A tryptophan on a β-strand is the landmark of this binding site on an ester cyclase from Actinomycetota. Valines and isoleucines on neighboring strands extend the nonpolar surface, and charged residues and a proline-bearing loop border it.

The target sequence is: MSLENNKALIRRLFEEVLPAGDPAAVPELVAPDFVDHNPLPGQIAGVDGIGYVVSTLHTAYPDLRFTVDDLVAEADRVVIRWTMRGTNTGPMFGQPPTGQSVEQTAIVIFGIAGGKIAERWASFSPRAG

The starting minibinder, 63 residues forming two helices, is: MERSERRKEILRILDEFMEHADEMWKEYEENGFGDPDGRKELREFMENFLEVAELMQEMLDEQ

Backbone model:
């Protein structure tokens, strides 16, 4: 498994899959036994949990986009620093939309196994919006 | 990318990560540590921050 292939996998997740809001693409990128160490509220275990994340974010922010600020792979891990932007025009976690723009940064580490995303650790800044 | 450059990138990302920690600290100072939501956010941030920092340190030690 090459470091460039691992980076491409993460870039596709953030630049294609998440903005498209299509959870059907998730099994192409994410292992069935995926472990999320920092799950969203209500996120179920495994690969279906990432499907939940994709759908939840896209529902809340239909114009969701990510800027990949940094992307580095070493061994079987990839670090990404991203900036997420969108407008909260849909409900999230049982709350009505705020209509406000959001900008959030995070540093996320993905563990890669068998050419797929197998683990995630994340640290998020406060959400402004 | 050469390994020395990858290590420099990881170190730079750690520096950006410390800026996030400073921002979180300022946020809690402004909103008060007596706020239950603020205390929960700080605790979650600190737990996640330490875990992510440890993993990045492990990446610096890899070949």
């Amino acid at each position: 498994m090459s470091l460039e292939n691992n980076k491409a996998l993460i870039r596709r997740l953030f630049e294609e899959v998440l903005p498209a809001g299509d959870p059907a693409a998730v099994p192409e990128l994410v292992a069935p036994d995926f472990v999320d160490h920092n799950p969203l509220p209500g996120q179920i275990a495994g690969v279906d949990g990432i499907g939940y994340v994709v759908s939840t974010l896209h529902t809340a922010y239909p114009d969701l986009r990510f800027t990949v600020d940094d992307l580095v792979a070493e061994a079987d891990r990839v670090v990404i620093r991203w900036t997420m932007r969108g407008t909260n025009t849909g409900p999230m976690f049982g709350q009505p939309p705020t209509g406000q723009s959001v900008e959030q940064t995070a540093i996320v580490i993905f563990g890669i196994a068998g050419g797929k995303i197998a683990e995630r650790w994340a640290s998020f800044s406060p959400r402004a919006g | 990318m050469e390994r020395s450059e990858r290590r420099k990138e990881i170190l730079r990302i750690l520096d950006e990560f410390m800026e996030h920690a400073d921002e979180m600290w300022k946020e809690y100072e402004e909103n008060g540590f007596g706020d239950p939501d603020g205390r929960k956010e700080l605790r979650e941030f600190m737990e996640n921050f330490l875990e992510v920092a440890e993993l990045m340190q492990e990446m610096l030690d890899e070949q």

All structures here, and all verdicts on whether binding rises, falls or holds, are computed rather than measured. Each candidate makes substitutions in the binder, starting from the best design so far, and is compared with that design.

The first candidate is E23→L, replacing a helix 1 glutamate that has no lasting contact with the target. Predicted affinity improves, and the substitution is kept. L23 only grazes target P126, but binder E27 now also rests against that proline. A nonpolar neighbor probably suits the proline ring better than a carboxylate does.

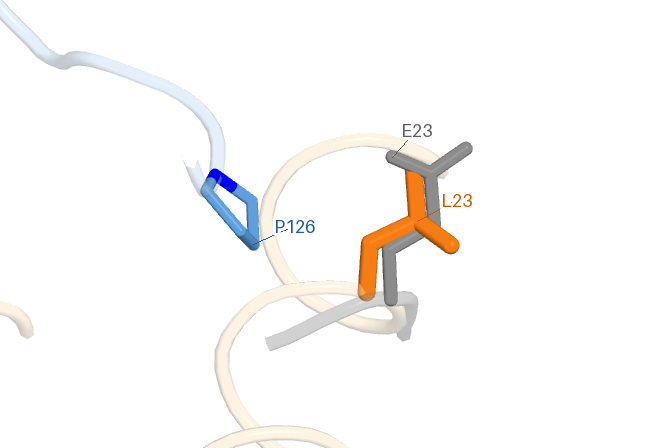
E23→L beside target P126, with the old side chain in gray, the new in orange and target residues in blue. The close-ups each come from a single predicted structure, whose polar contacts are dashed; the description keeps to bonds found in a majority of the models.

R12→N removes a helix 1 arginine that forms a salt bridge with target D70 while lying near the like-charged target R81. This leaves modelled binding about as it was, and R12 stays. Asparagine scarcely reaches D70, so the loss of an attraction may be offset by the loss of a repulsion.

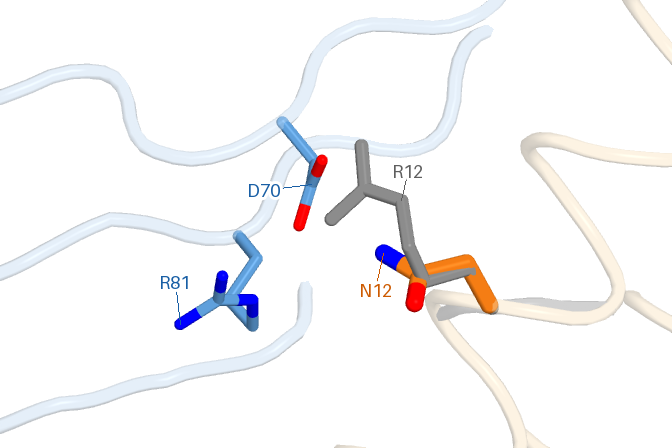
R12→N with target D70 and R81.

The next candidate pairs R6→F with F45→Q. In helix 1, R6 lies against target L3 and forms a salt bridge with target E74; in helix 2, F45 brushes target S123 and F124. Predicted affinity is lower, and the pair is dropped. F6 meets target V72 and E74, while Q45 makes no lasting contact. Lost charge pairing may contribute, since the bridge from binder E58 to target R77 also disappears.

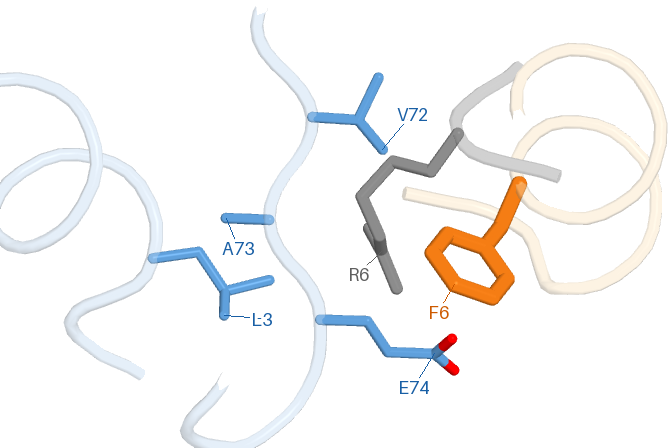
R6→F among target L3, V72, A73 and E74.

E27→I changes the helix 1 glutamate resting on target P126. After this substitution, the binder is expected to gain affinity, and I27 is carried forward. Isoleucine keeps the proline contact, and binder H20 joins it there. As at position 23, hydrocarbon appears to be the better partner for the ring.

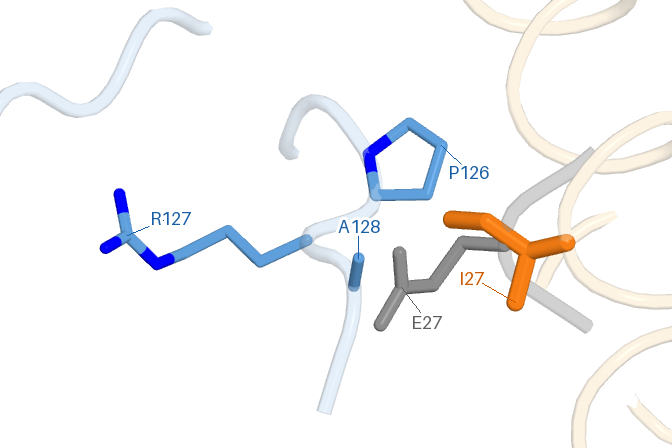
E27→I beside target P126, R127 and A128.

R12→K and E62→A alter the arginine paired with target D70 and a helix 2 glutamate lying against target E74 and A75. Computed affinity improves, and both are kept. K12 preserves the salt bridge and also presses against D70, though still near target R81. A62 makes only slight contact, while binder Q63 gains a hydrogen bond to E74. Removing an acid beside E74 plausibly helps, but neither substitution is tested alone.

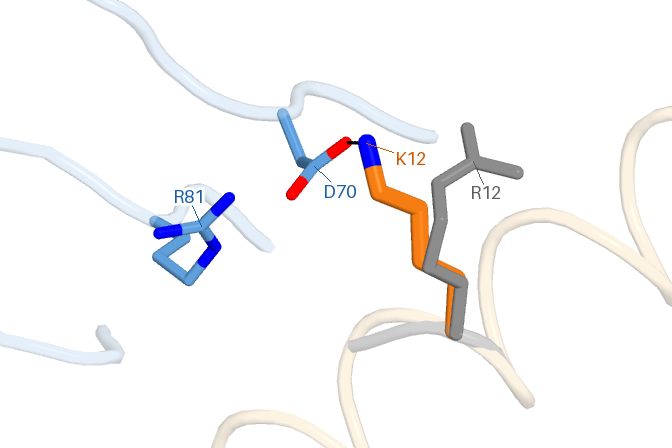
R12→K with target D70 and R81.

E51→M replaces a helix 2 glutamate that both leans on target W121 and hydrogen-bonds to it. The effect is a sharp reduction in predicted binding, so E51 stays. The binder can no longer be placed reliably on the target. Methionine is a poor hydrogen-bond partner, and this position may prefer a polar side chain.

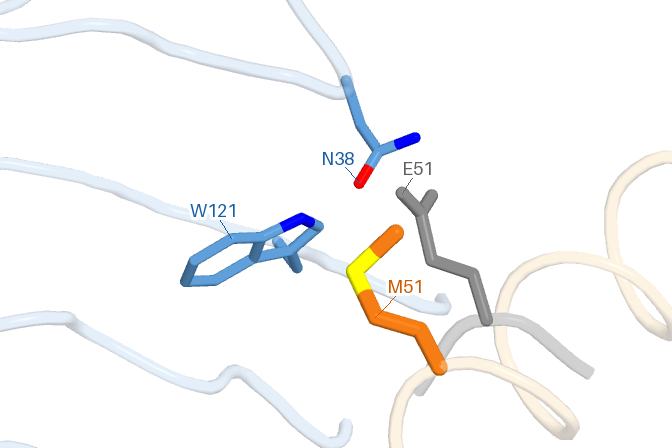
E51→M, overlaid on the earlier design's pose, with target N38 and W121.

I10→R comes with M59→L. I10 in helix 1 touches target V72, and M59 in helix 2 spreads across target E74, R77, V78 and V79. This candidate's predicted affinity is far lower, and it is discarded. No dependable binding arrangement emerges. A charge against valine could be costly, as could leucine's shorter reach, but the two effects cannot be separated.

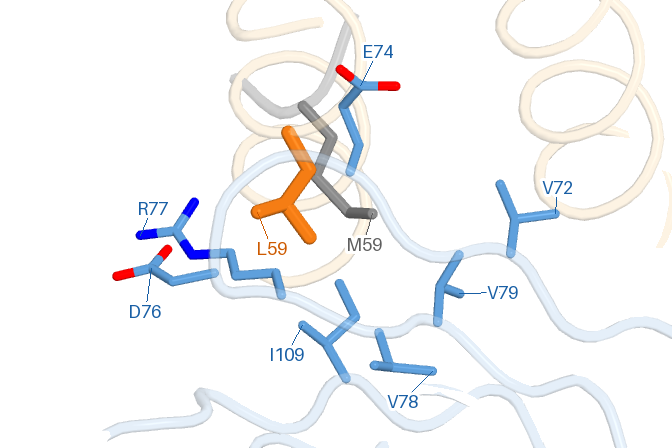
M59→L, overlaid on the earlier design's pose, near target E74, R77, V78 and V79.

F17→Y adds a hydroxyl to the helix 1 ring that sits against target I107 and S123. After the change, a large loss of affinity is expected, and F17 is retained. Tyrosine touches the same residues, although binder V52 loses contact with target W121 and A122. The hydroxyl may be hard to bury, but the contacts do not clearly explain so large a loss.

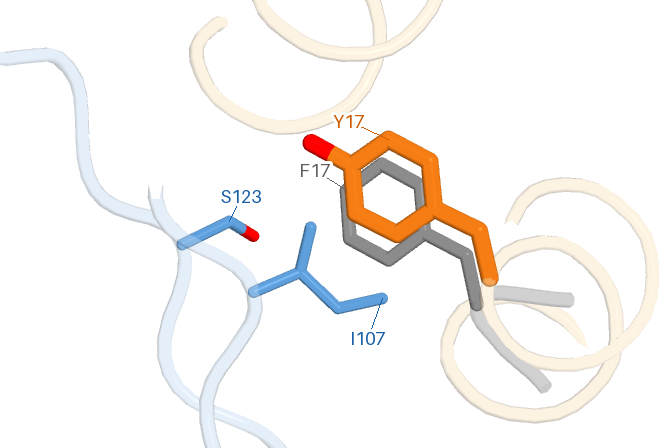
F17→Y against target I107 and S123.

M59→V and Q63→D change the methionine spanning target E74 and R77 through V79, and the terminal glutamine hydrogen-bonded to E74. Modelled affinity is severely compromised, and neither is kept. With no trustworthy placement, the cause is uncertain: valine may be too short to cover the patch, and aspartate may repel E74.

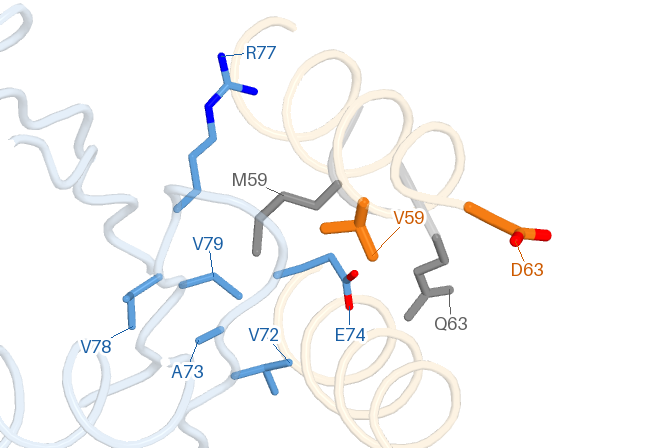
M59→V and Q63→D, overlaid on the earlier design's pose, near target E74, R77 and V79.

In the next candidate, M56→F enlarges a helix 2 residue touching target V79 and I107, while Q63→K replaces the hydrogen-bond partner of target E74. Together they reduce predicted binding and are set aside. F56 additionally reaches target I109, but binder V52 loses that contact and binder F17 loses I107. K63 holds no steady contact. The ring may crowd its neighbors, or the missing hydrogen bond may matter.

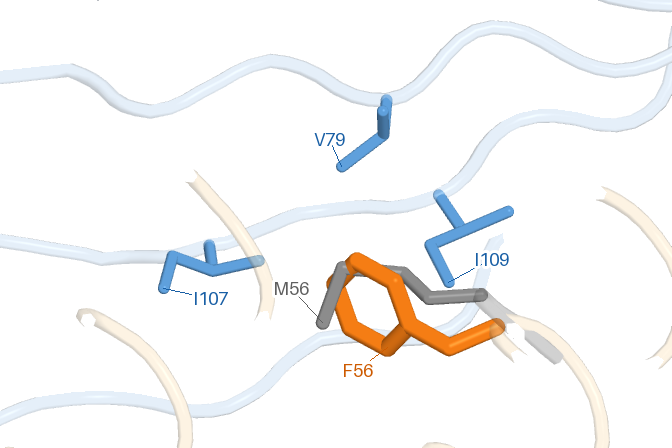
M56→F with target V79, I107 and I109.

E9→Y and E58→K replace a helix 1 glutamate lying on target V72 and a helix 2 glutamate salt-bridged to target R77. Computed affinity is far lower than for the best design so far, and both glutamates stay. The complex is too uncertain to supply new contacts. Lysine facing R77 would turn attraction into repulsion, though the bulky tyrosine could also contribute.

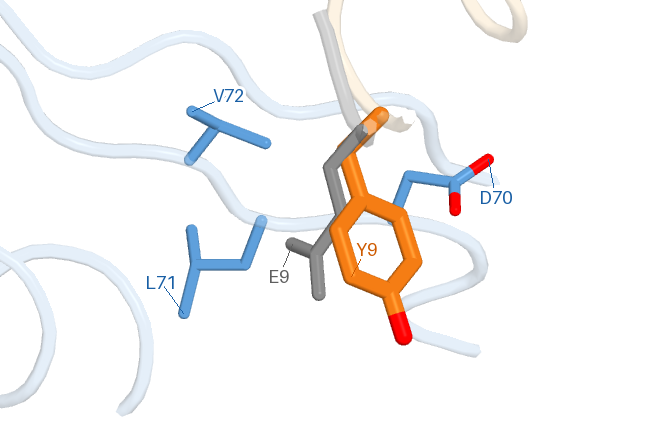
E9→Y beside target D70, L71 and V72.

I13→Y and L55→Y put a tyrosine on each helix. I13 contacts target D70, V79 and I107, and L55 contacts target I109 and W121. With both changes, the binder is expected to lose much of its affinity, and the candidate is rejected. It finds no convincing position on the target, perhaps because one or both rings are too large or polar for these seats on the strands.

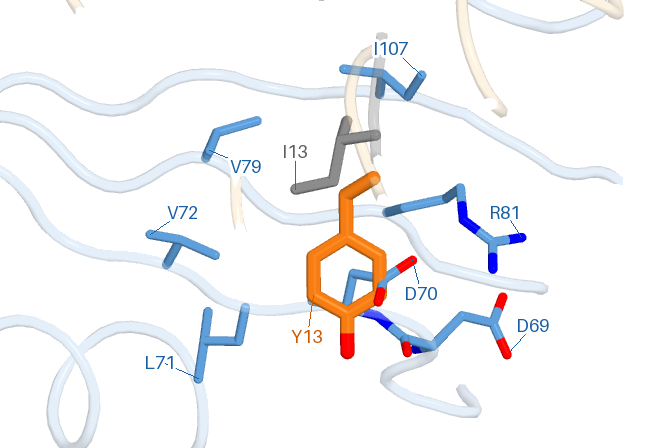
I13→Y, overlaid on the earlier design's pose, near target D70, V72, V79 and I107.

E16→D shortens a helix 1 side chain lying along target R81, and Q63→K again removes the glutamine bonded to target E74. Predicted affinity is compromised, so neither is adopted. D16 forms a salt bridge with R81 but sits near the like-charged target D70, and K63 again has no stable partner. Either the repulsion or the lost hydrogen bond could outweigh the new bridge.

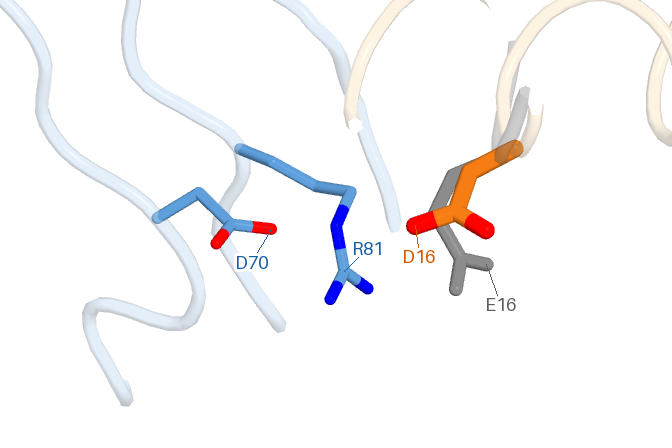
E16→D with target D70 and R81.

K12→F and E51→T replace the lysine paired with target D70 and the glutamate hydrogen-bonded to target W121. In effect, they leave computed binding as it was, and the best design so far stands. F12 and T51 still touch those respective partners, without the salt bridge or hydrogen bond. Unless F12 is compensating, the lost bond alone cannot explain the E51→M result; a small polar residue may simply fit where methionine does not.

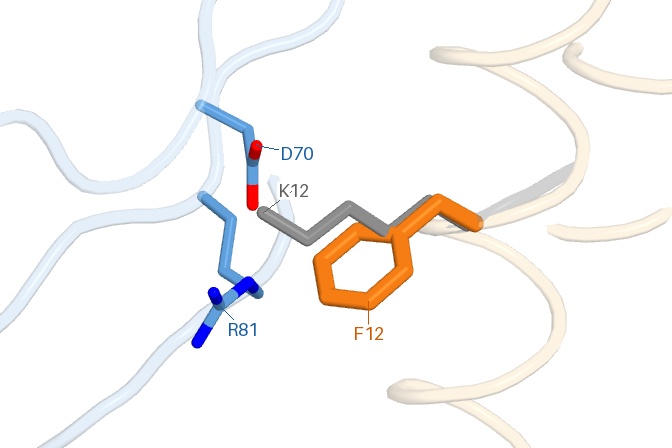
K12→F with target D70 and R81.

H20→D exchanges a helix 1 histidine that hydrogen-bonds to target T105 and rests on target S125. The candidate's predicted affinity is lower, and it is not adopted. Aspartate hydrogen-bonds to S125 instead and touches target P126, while binder V52 loses target A122 and S123. The new contacts apparently do not repay the cost of the exchange.

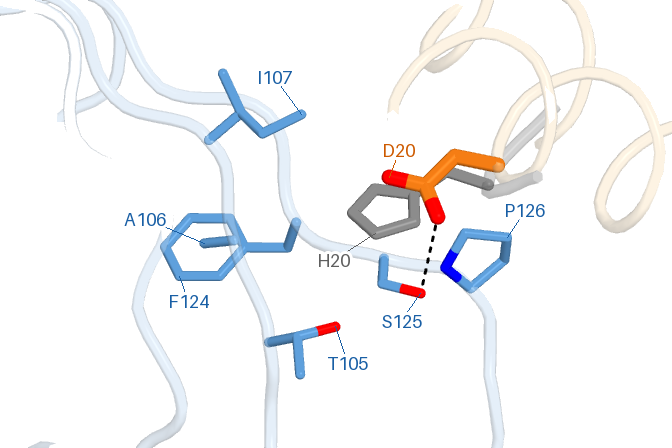
H20→D near target T105, S125 and P126.

Another candidate combines E16→I, at the glutamate lying along target R81, with H20→D, at the histidine contacting target T105 and S125. After both substitutions, the binder is expected to gain affinity, and both are kept. I16 still lies against R81, and D20 makes the same contacts as before. Since H20→D alone is unfavorable, E16→I makes the difference in this background. Isoleucine may suit the arginine's hydrocarbon stem, or it may remove repulsion between acids at 16 and 20, a helical turn apart.

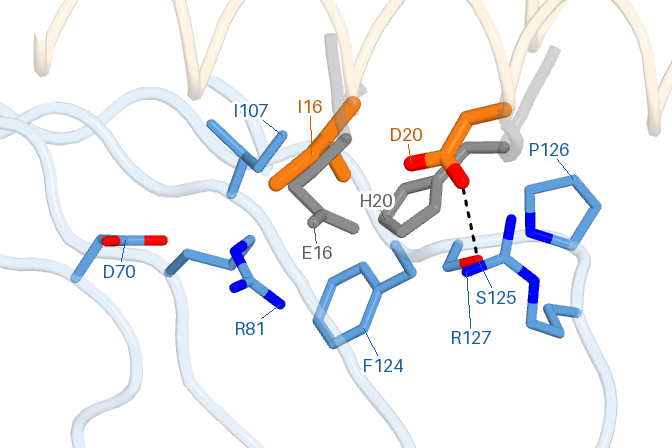
E16→I and H20→D near target R81, I107, S125 and P126.

That candidate is the best overall and is predicted to bind far better than the starting design, with a confidently modelled interface. It carries R12→K, E16→I, H20→D, E23→L, E27→I and E62→A.

Its sequence is: MERSERRKEILKILDIFMEDADLMWKIYEENGFGDPDGRKELREFMENFLEVAELMQEMLDAQ

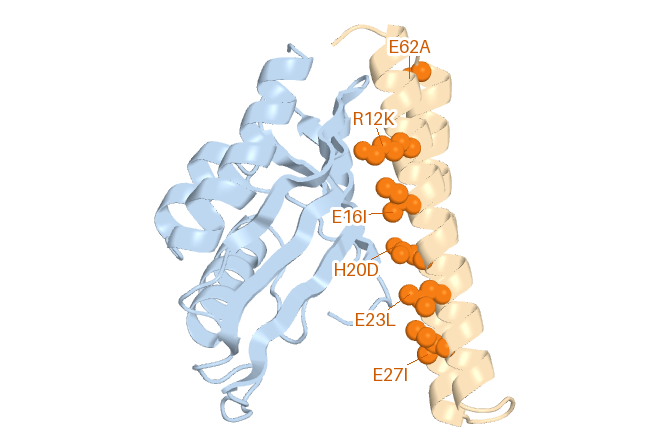
The whole final complex, with the target in pale blue, the binder in pale orange and side chains that differ from the start as orange spheres.

Against this target, the predictions favor a closely fitted nonpolar center: binder I10, I13, F17, V52, L55 and M59 over target V72, V79, I107, I109 and W121, with methionine retained at 56. They also favor aliphatic residues at binder positions 23 and 27 beside target P126, and isoleucine at 16 against target R81 when binder D20 bonds to target S125.

Around the rim, the favored design keeps complementary polar partners: binder R6 and Q63 for target E74, and binder E58 for target R77. Binder position 12 is tolerant, while position 51 appears to prefer a polar residue beside the tryptophan. The clearest things to avoid are tyrosine at 17, methionine at 51, and aspartate at 20 while 16 remains a glutamate. On the weaker evidence of paired substitutions, the predictions also disfavor aromatic bulk at 9, 13, 55 or 56, arginine at 10, shorter side chains at 59, and removing the polar partners of target E74 and R77.